Antibody variants against a Paenibacillaceae protein

The binder covers a largely helical surface of its target, where glutamines and charged side chains surround a few alanines and larger hydrophobic residues. The target is a nitrile hydratase alpha/thiocyanate hydrolase gamma domain-containing protein from Paenibacillaceae, possibly just one domain of it, and the binder is an antibody Fv. Every structure and binding effect here is computed, not measured.

Target: MSKGEQLRQQIIQKAWADPAFKQLLLSDPRKALKEAFQIDVPPHIQLETLEETDSRYYLVIPPNPSTAIRNASDANVRAEW

Starting design: VH: EVTLKESGPALVKPTQTLTLTCTFSGFSLSTDGVGVGWIRQPPGKALEWLANILSSDLKYYNPSLKNRLTISKDTSKNQVVLTMTNMDPVDTATYYCARIFASSFAVWGQGTMVTVSS VL: DIQMTQSPSSLSASVGDRVTITCLASEDIFSFLAWYQQKPGKAPKLLIYAADLLYSGVPSRFSGSGSGTDYTLTISSLQPEDFATYYCQQNLLRPATFGGGTKVEIK

Predicted starting complex, target first:
């Protein structure tokens, strides 16, 4: 599991374990990540959080890696959450 | 440099309320990503977490003690206050405050010994 | 509550030895684990957070590893100043619980 995948798992696990953290994460994800993990999200990055339910699901389409940063080496994949 | 210092009474009688103040410097509770926690250690025993307060004003209490604990902050004074009601001799311990960093306790005060006896 | 079981409770080792201390959580804590060092009469110091991240100013001979329920603190070459009691702590679920400690004595 990559570092980005591990971090994403930890954020989700913390949100499930801590309802107050989850509410902060949904309303102000920059503040939540800074408090719990000491992560500074760059100010030009828009970060949104969405809560799925049994009847509401999100299909996320990431940027196409063949057109984004395609001049970087294949080892330079997109940042993970 | 980040420092914290605990202050309060060294001796408390059973049933009384303990009030401890953590005075800190080198950071502010108005800054995102900071917080202060309280931890105690009975003589010769393991550490026990008591309460946290975050810059977001989220407050967390040890569930076994939450009816006895109140935590608050005064950001302008760089202080956090812990109040613990109905003290008992089993509460005799060194009480520490610490700066929270990534959900961990990074910098600790020197601790203050609180003895509960008649 | 999540119980944290440290082993051993104490150990004796020589300067230069590799020392390992283990911490077992009663359930998966997803690397929400910190390691602290406490010298006699002093407050604890943070060594490792998030299971394997070295806190600023901590010597590189300290390292953390593990996942799930099993975590390890390693001191690669024990120094005289490493005489202390070491505690793990989970910080996923409340109450945040500490292990019982491991006392490291230098021969």

The prefixes H: and L: mark the antibody's heavy and light chains, and unprefixed residues belong to the target. Numbering is sequential along each chain. Each variant is compared with the parent, meaning the best design so far.

Is the H:S103T variant a stronger or weaker binder than the parent?

Prediction: Much weaker. In CDR-H3, H:Ser103 hydrogen-bonds to the backbone of Ala36. Threonine keeps the hydroxyl, yet the variant cannot be placed reliably on the target. Its extra methyl group may crowd the site or turn the hydroxyl away.

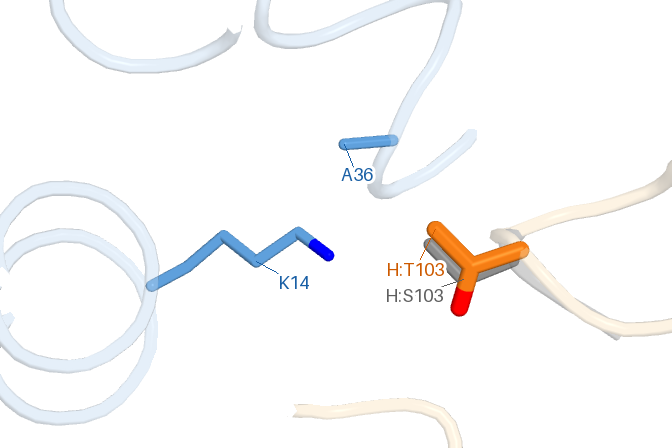
H:S103T near Lys14 and Ala36, with the old side chain gray, the new one orange and target residues blue. Throughout, dashed lines are the polar contacts of just the one model drawn; some don't hold up in repeat predictions, and the text doesn't count them.

Does L:N91Y improve binding to the target?

Prediction: No, it makes binding far worse. L:Asn91 in CDR-L3 only grazes Lys14, and the tyrosine variant yields no dependable model of the complex. A large ring may not fit here, although the contacts do not establish the cause.

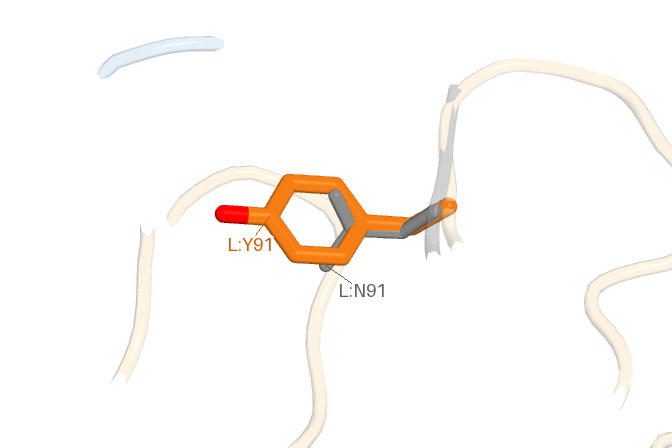
Close-up of L:N91Y.

Is L:L92Y worth making?

Prediction: Probably not; binding is expected to fall. L:Leu92 rests against Gln13 and Ala17. Tyrosine retains both contacts and adds a hydrogen bond to Gln13, but H:Tyr60 loses its hydrogen bond and packing with Asp18. That loss elsewhere may outweigh the local gain.

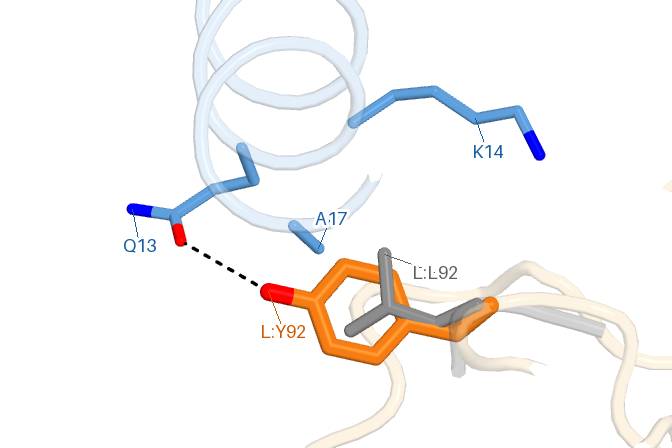
L:L92Y with the target's Gln13, Lys14 and Ala17.

What does H:A102W do to binding?

Prediction: It weakens binding greatly. H:Ala102 in CDR-H3 tucks its methyl group against Phe37 and Gln38. With tryptophan, no convincing bound arrangement emerges. The loop probably lies too close to the target to accommodate an indole.

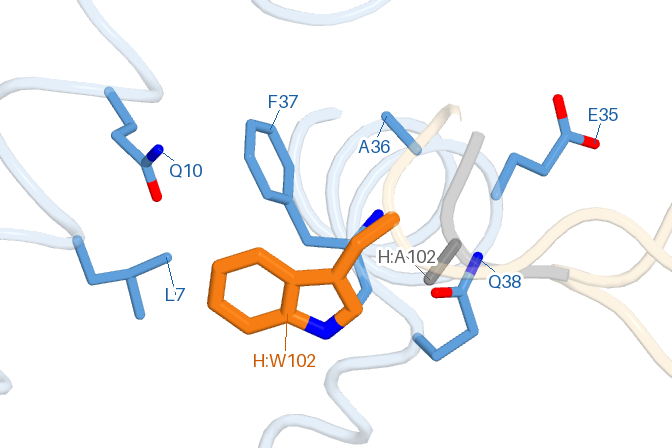
H:A102W with target residues including Ala36, Phe37 and Gln38.

Is binding preserved, improved or reduced following L:F30H?

Prediction: Reduced. L:Phe30 in CDR-L1 lies against Gln9 and Gln13, with a backbone hydrogen bond to Gln10. The histidine variant's placement is uncertain, but its smaller, more polar ring plausibly covers these glutamines less well.

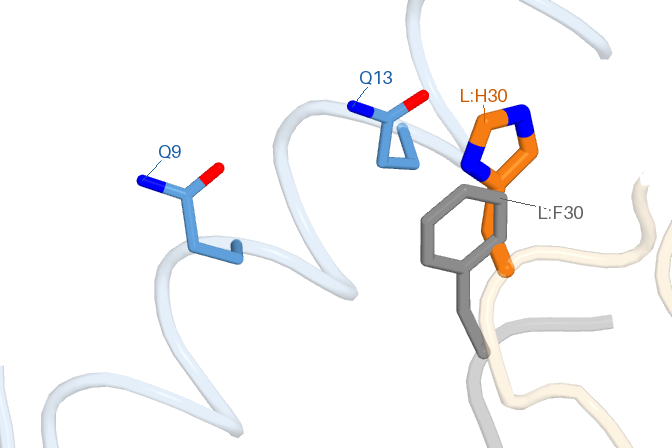
L:F30H beside the target's Gln9 and Gln13.

Does the L:F30I variant bind more strongly or more weakly than the parent?

Prediction: Far more weakly. Isoleucine replaces the ring that meets Gln9 and Gln13, and the resulting model is too unsure to give contacts. Hydrophobicity alone seems insufficient: a side chain that branches next to the backbone may be a poor substitute for a flat face.

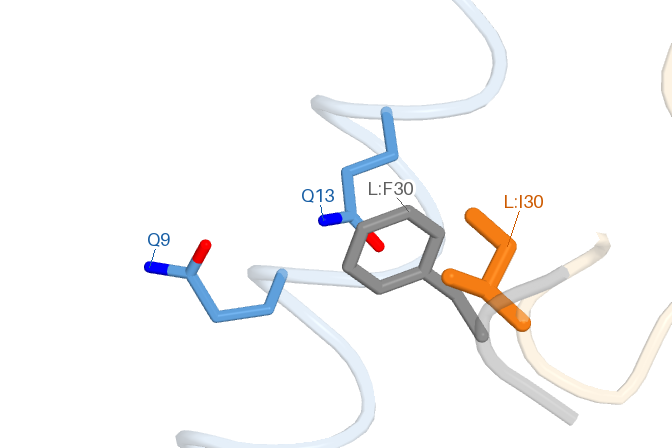
L:F30I beside the target's Gln9 and Gln13.

Does H:L54W improve binding?

Prediction: No, it makes binding much worse. H:Leu54 in CDR-H2 sits against Glu35, which also takes hydrogen bonds from H:Ser55 and H:Ser56. Tryptophan leaves the binding geometry unresolved, perhaps because its rigid bulk disrupts this cluster.

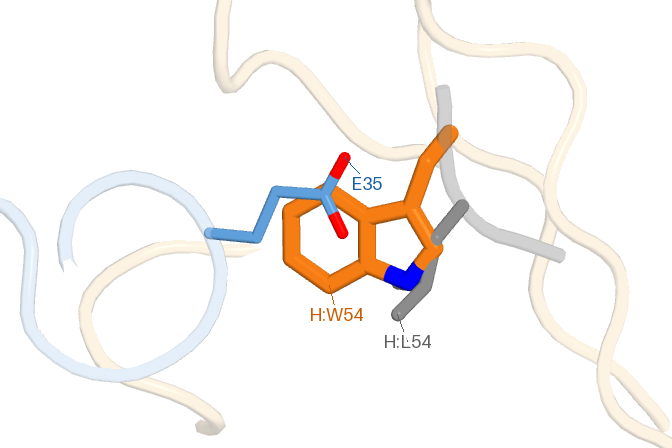
H:L54W next to the target's Glu35.

Would L:F30N be worthwhile?

Prediction: Probably not; a drop in binding is expected. Asparagine keeps the backbone hydrogen bond to Gln10 and the packing against Gln13, to which it also hydrogen-bonds. It gives up the contact with Gln9, however. A like-charge approach between L:Arg94 and Lys14 disappears too, without rescuing the variant. Together, the substitutions at this position suggest that phenylalanine's broad nonpolar ring suits the helix surface best.

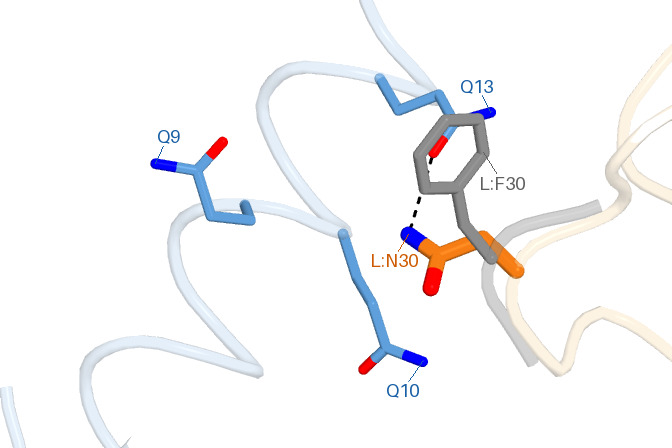
L:F30N with the target's Gln9, Gln10 and Gln13.

What effect does H:S56Y have on binding?

Prediction: It weakens binding. H:Ser56 holds Glu35 through backbone and side-chain hydrogen bonds. Tyrosine trades these for packing against Leu24 and Lys31 and a hydrogen bond to Lys31. L:Asn91 gains a backbone hydrogen bond to Lys14, but H:Leu54 parts from Glu35, H:Leu58 leaves Ala20, and H:Tyr60 loses its hydrogen bond to Asp18. The small serine seems to seat CDR-H2 around the carboxylate in a way tyrosine cannot.

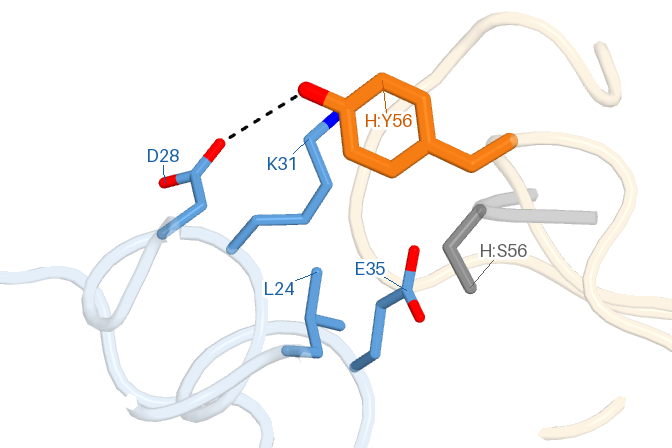
H:S56Y among the target's Leu24, Asp28, Lys31 and Glu35.

Does H:L54M leave binding preserved, improved or reduced?

Prediction: Improved. Methionine lies against Glu35 as leucine does, and L:Asn91 gains a backbone hydrogen bond to Lys14. That bond also appears with H:S56Y, so it does not guarantee a benefit. A flexible, unbranched side chain may simply fit beside Glu35 better than leucine or tryptophan. This variant becomes the parent.

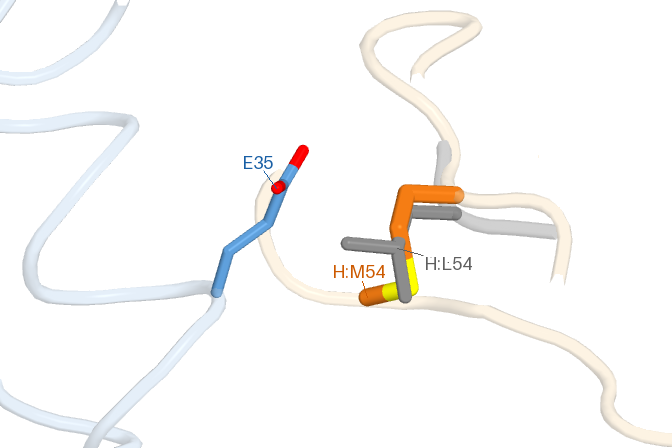
H:L54M next to the target's Glu35.

Is the L:L53N variant a stronger or weaker binder than this parent?

Prediction: Neither, about on par with it. At this CDR-L2 position, neither leucine nor asparagine keeps in contact with the target, which probably explains why the change in polarity matters little. The edit is not retained.

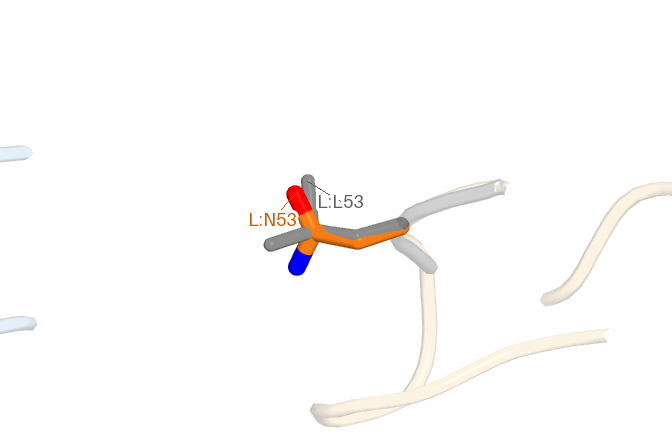
Close-up of L:L53N.

Does H:G33Y improve binding to the target?

Prediction: Yes. H:Gly33 in CDR-H1 offers only a backbone hydrogen bond to Gln38. Tyrosine preserves it and settles against Lys31, Lys34 and Glu35, while H:Ser55 gains hydrogen bonding to Glu35. The methylene groups of lysine and glutamate make a useful surface for a ring. This added packing probably outweighs the losses: H:Asp32 packing with Lys31, H:Tyr60 with Ala20, and the L:Asn91 backbone bond to Lys14. The edit joins H:L54M in the parent.

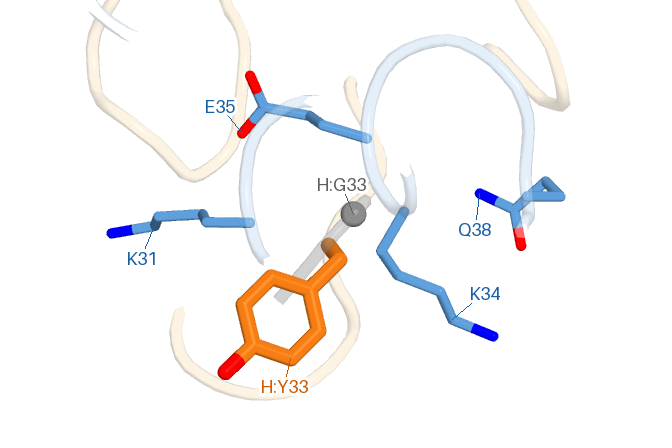
H:G33Y with the target's Lys31, Lys34, Glu35 and Gln38.

Is L:L93A worth adding?

Prediction: Not for binding; little change is expected. L:Leu93 leans on Ala17, which alanine scarcely reaches. Meanwhile, H:Tyr60 regains Ala20, and L:Asn91 and L:Leu92 form backbone hydrogen bonds to Lys14, possibly making up the difference. The parent keeps its leucine.

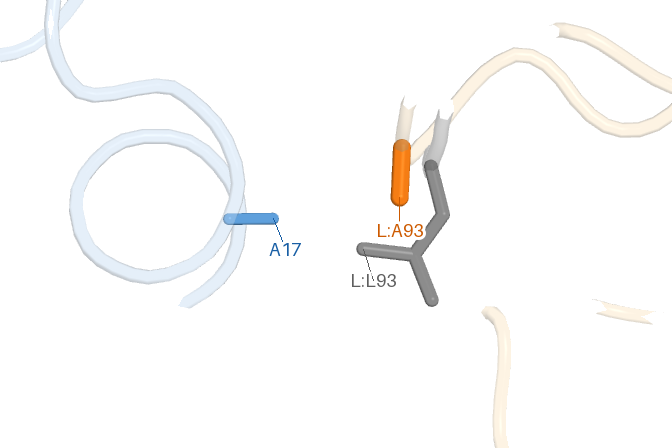
L:L93A near the target's Ala17.

What does L:R94G do to binding?

Prediction: It weakens binding. L:Arg94 forms a salt bridge with Asp18, whereas glycine makes no lasting contact. H:Ala102 also loses its packing against Phe37. The missing charge pair, a more flexible CDR-L3 or both could be responsible, and the arginine stays.

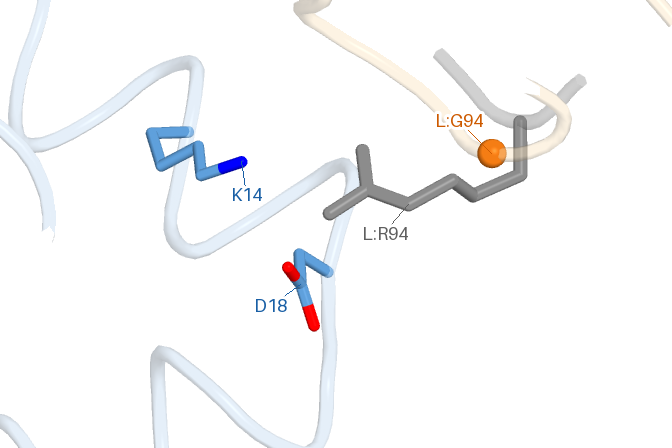
L:R94G with the target's Lys14 and Asp18.

Is binding preserved, improved or reduced following L:A96F?

Prediction: Improved. L:Ala96 has no consistent contact with the target, and phenylalanine only brushes Lys14. Its neighbours change more: L:Asn91 and L:Leu92 gain backbone hydrogen bonds to Lys14, and L:Leu92 also packs against it. The ring may brace CDR-L3, though the same bonds accompany the neutral L:L93A, so they explain the result only partly at best. The edit is carried forward.

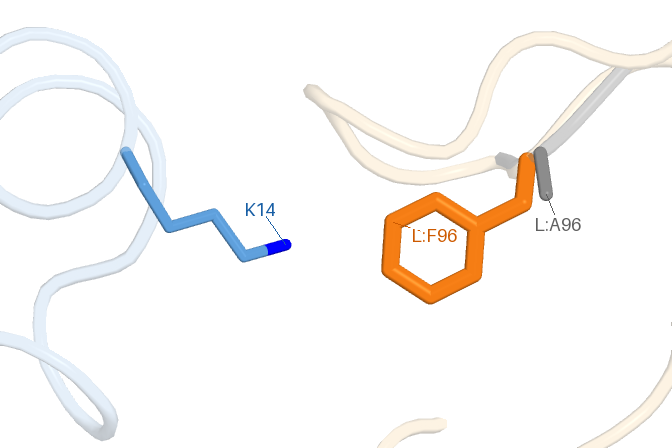
L:A96F near the target's Lys14.

On this parent, does L:L53N give a stronger or weaker binder?

Prediction: Neither; it is again about level with the parent. Both side chains still lack a persistent contact with the target, and the edit is left out.

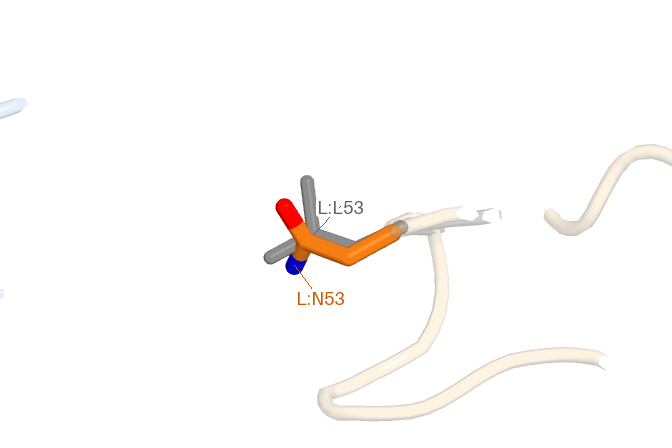
Close-up of the L:L53N substitution.

The best design overall combines H:L54M, H:G33Y and L:A96F. It is predicted to bind far better than the starting design, and its interface is modelled with confidence.

Final design: VH: EVTLKESGPALVKPTQTLTLTCTFSGFSLSTDYVGVGWIRQPPGKALEWLANIMSSDLKYYNPSLKNRLTISKDTSKNQVVLTMTNMDPVDTATYYCARIFASSFAVWGQGTMVTVSS VL: DIQMTQSPSSLSASVGDRVTITCLASEDIFSFLAWYQQKPGKAPKLLIYAADLLYSGVPSRFSGSGSGTDYTLTISSLQPEDFATYYCQQNLLRPFTFGGGTKVEIK

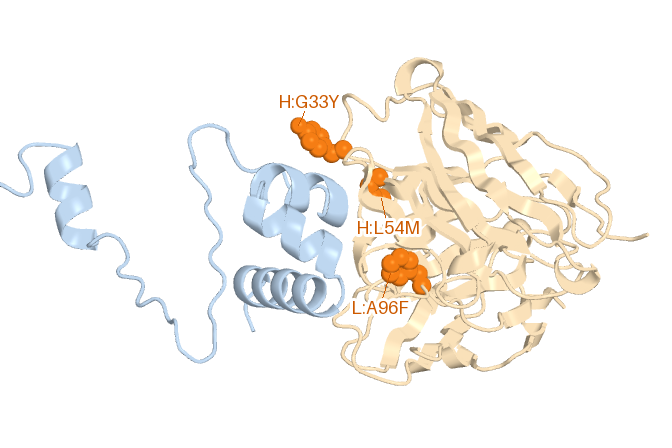
The whole final complex, with the target pale blue, the binder pale orange and the side chains changed by H:G33Y, H:L54M and L:A96F as orange spheres.

Against this target, the predictions favor aromatic rings laid over long polar side chains: H:Tyr33 on Lys31, Lys34 and Glu35, and L:Phe30 on Gln9 and Gln13. Around Glu35, they favor a flexible methionine at H:54 and a small hydrogen-bonding serine at H:56. Where CDR-H3 meets Ala36, Phe37 and Gln38, the compact H:Ala102 and H:Ser103 are preferred. In CDR-L3, they favor phenylalanine at L:96 and arginine over glycine at L:94, although the Asp18 salt bridge is not among the final model's contacts. Positions L:53 and L:93 tolerate the replacements tried.

The predictions argue against extra bulk at H:56, H:102, H:103, L:91 and L:92, against tryptophan at H:54, and against giving up L:Phe30. They also disfavor the edits that win a new side-chain hydrogen bond at the edited position while sacrificing established contacts with Gln9, Asp18 or Glu35.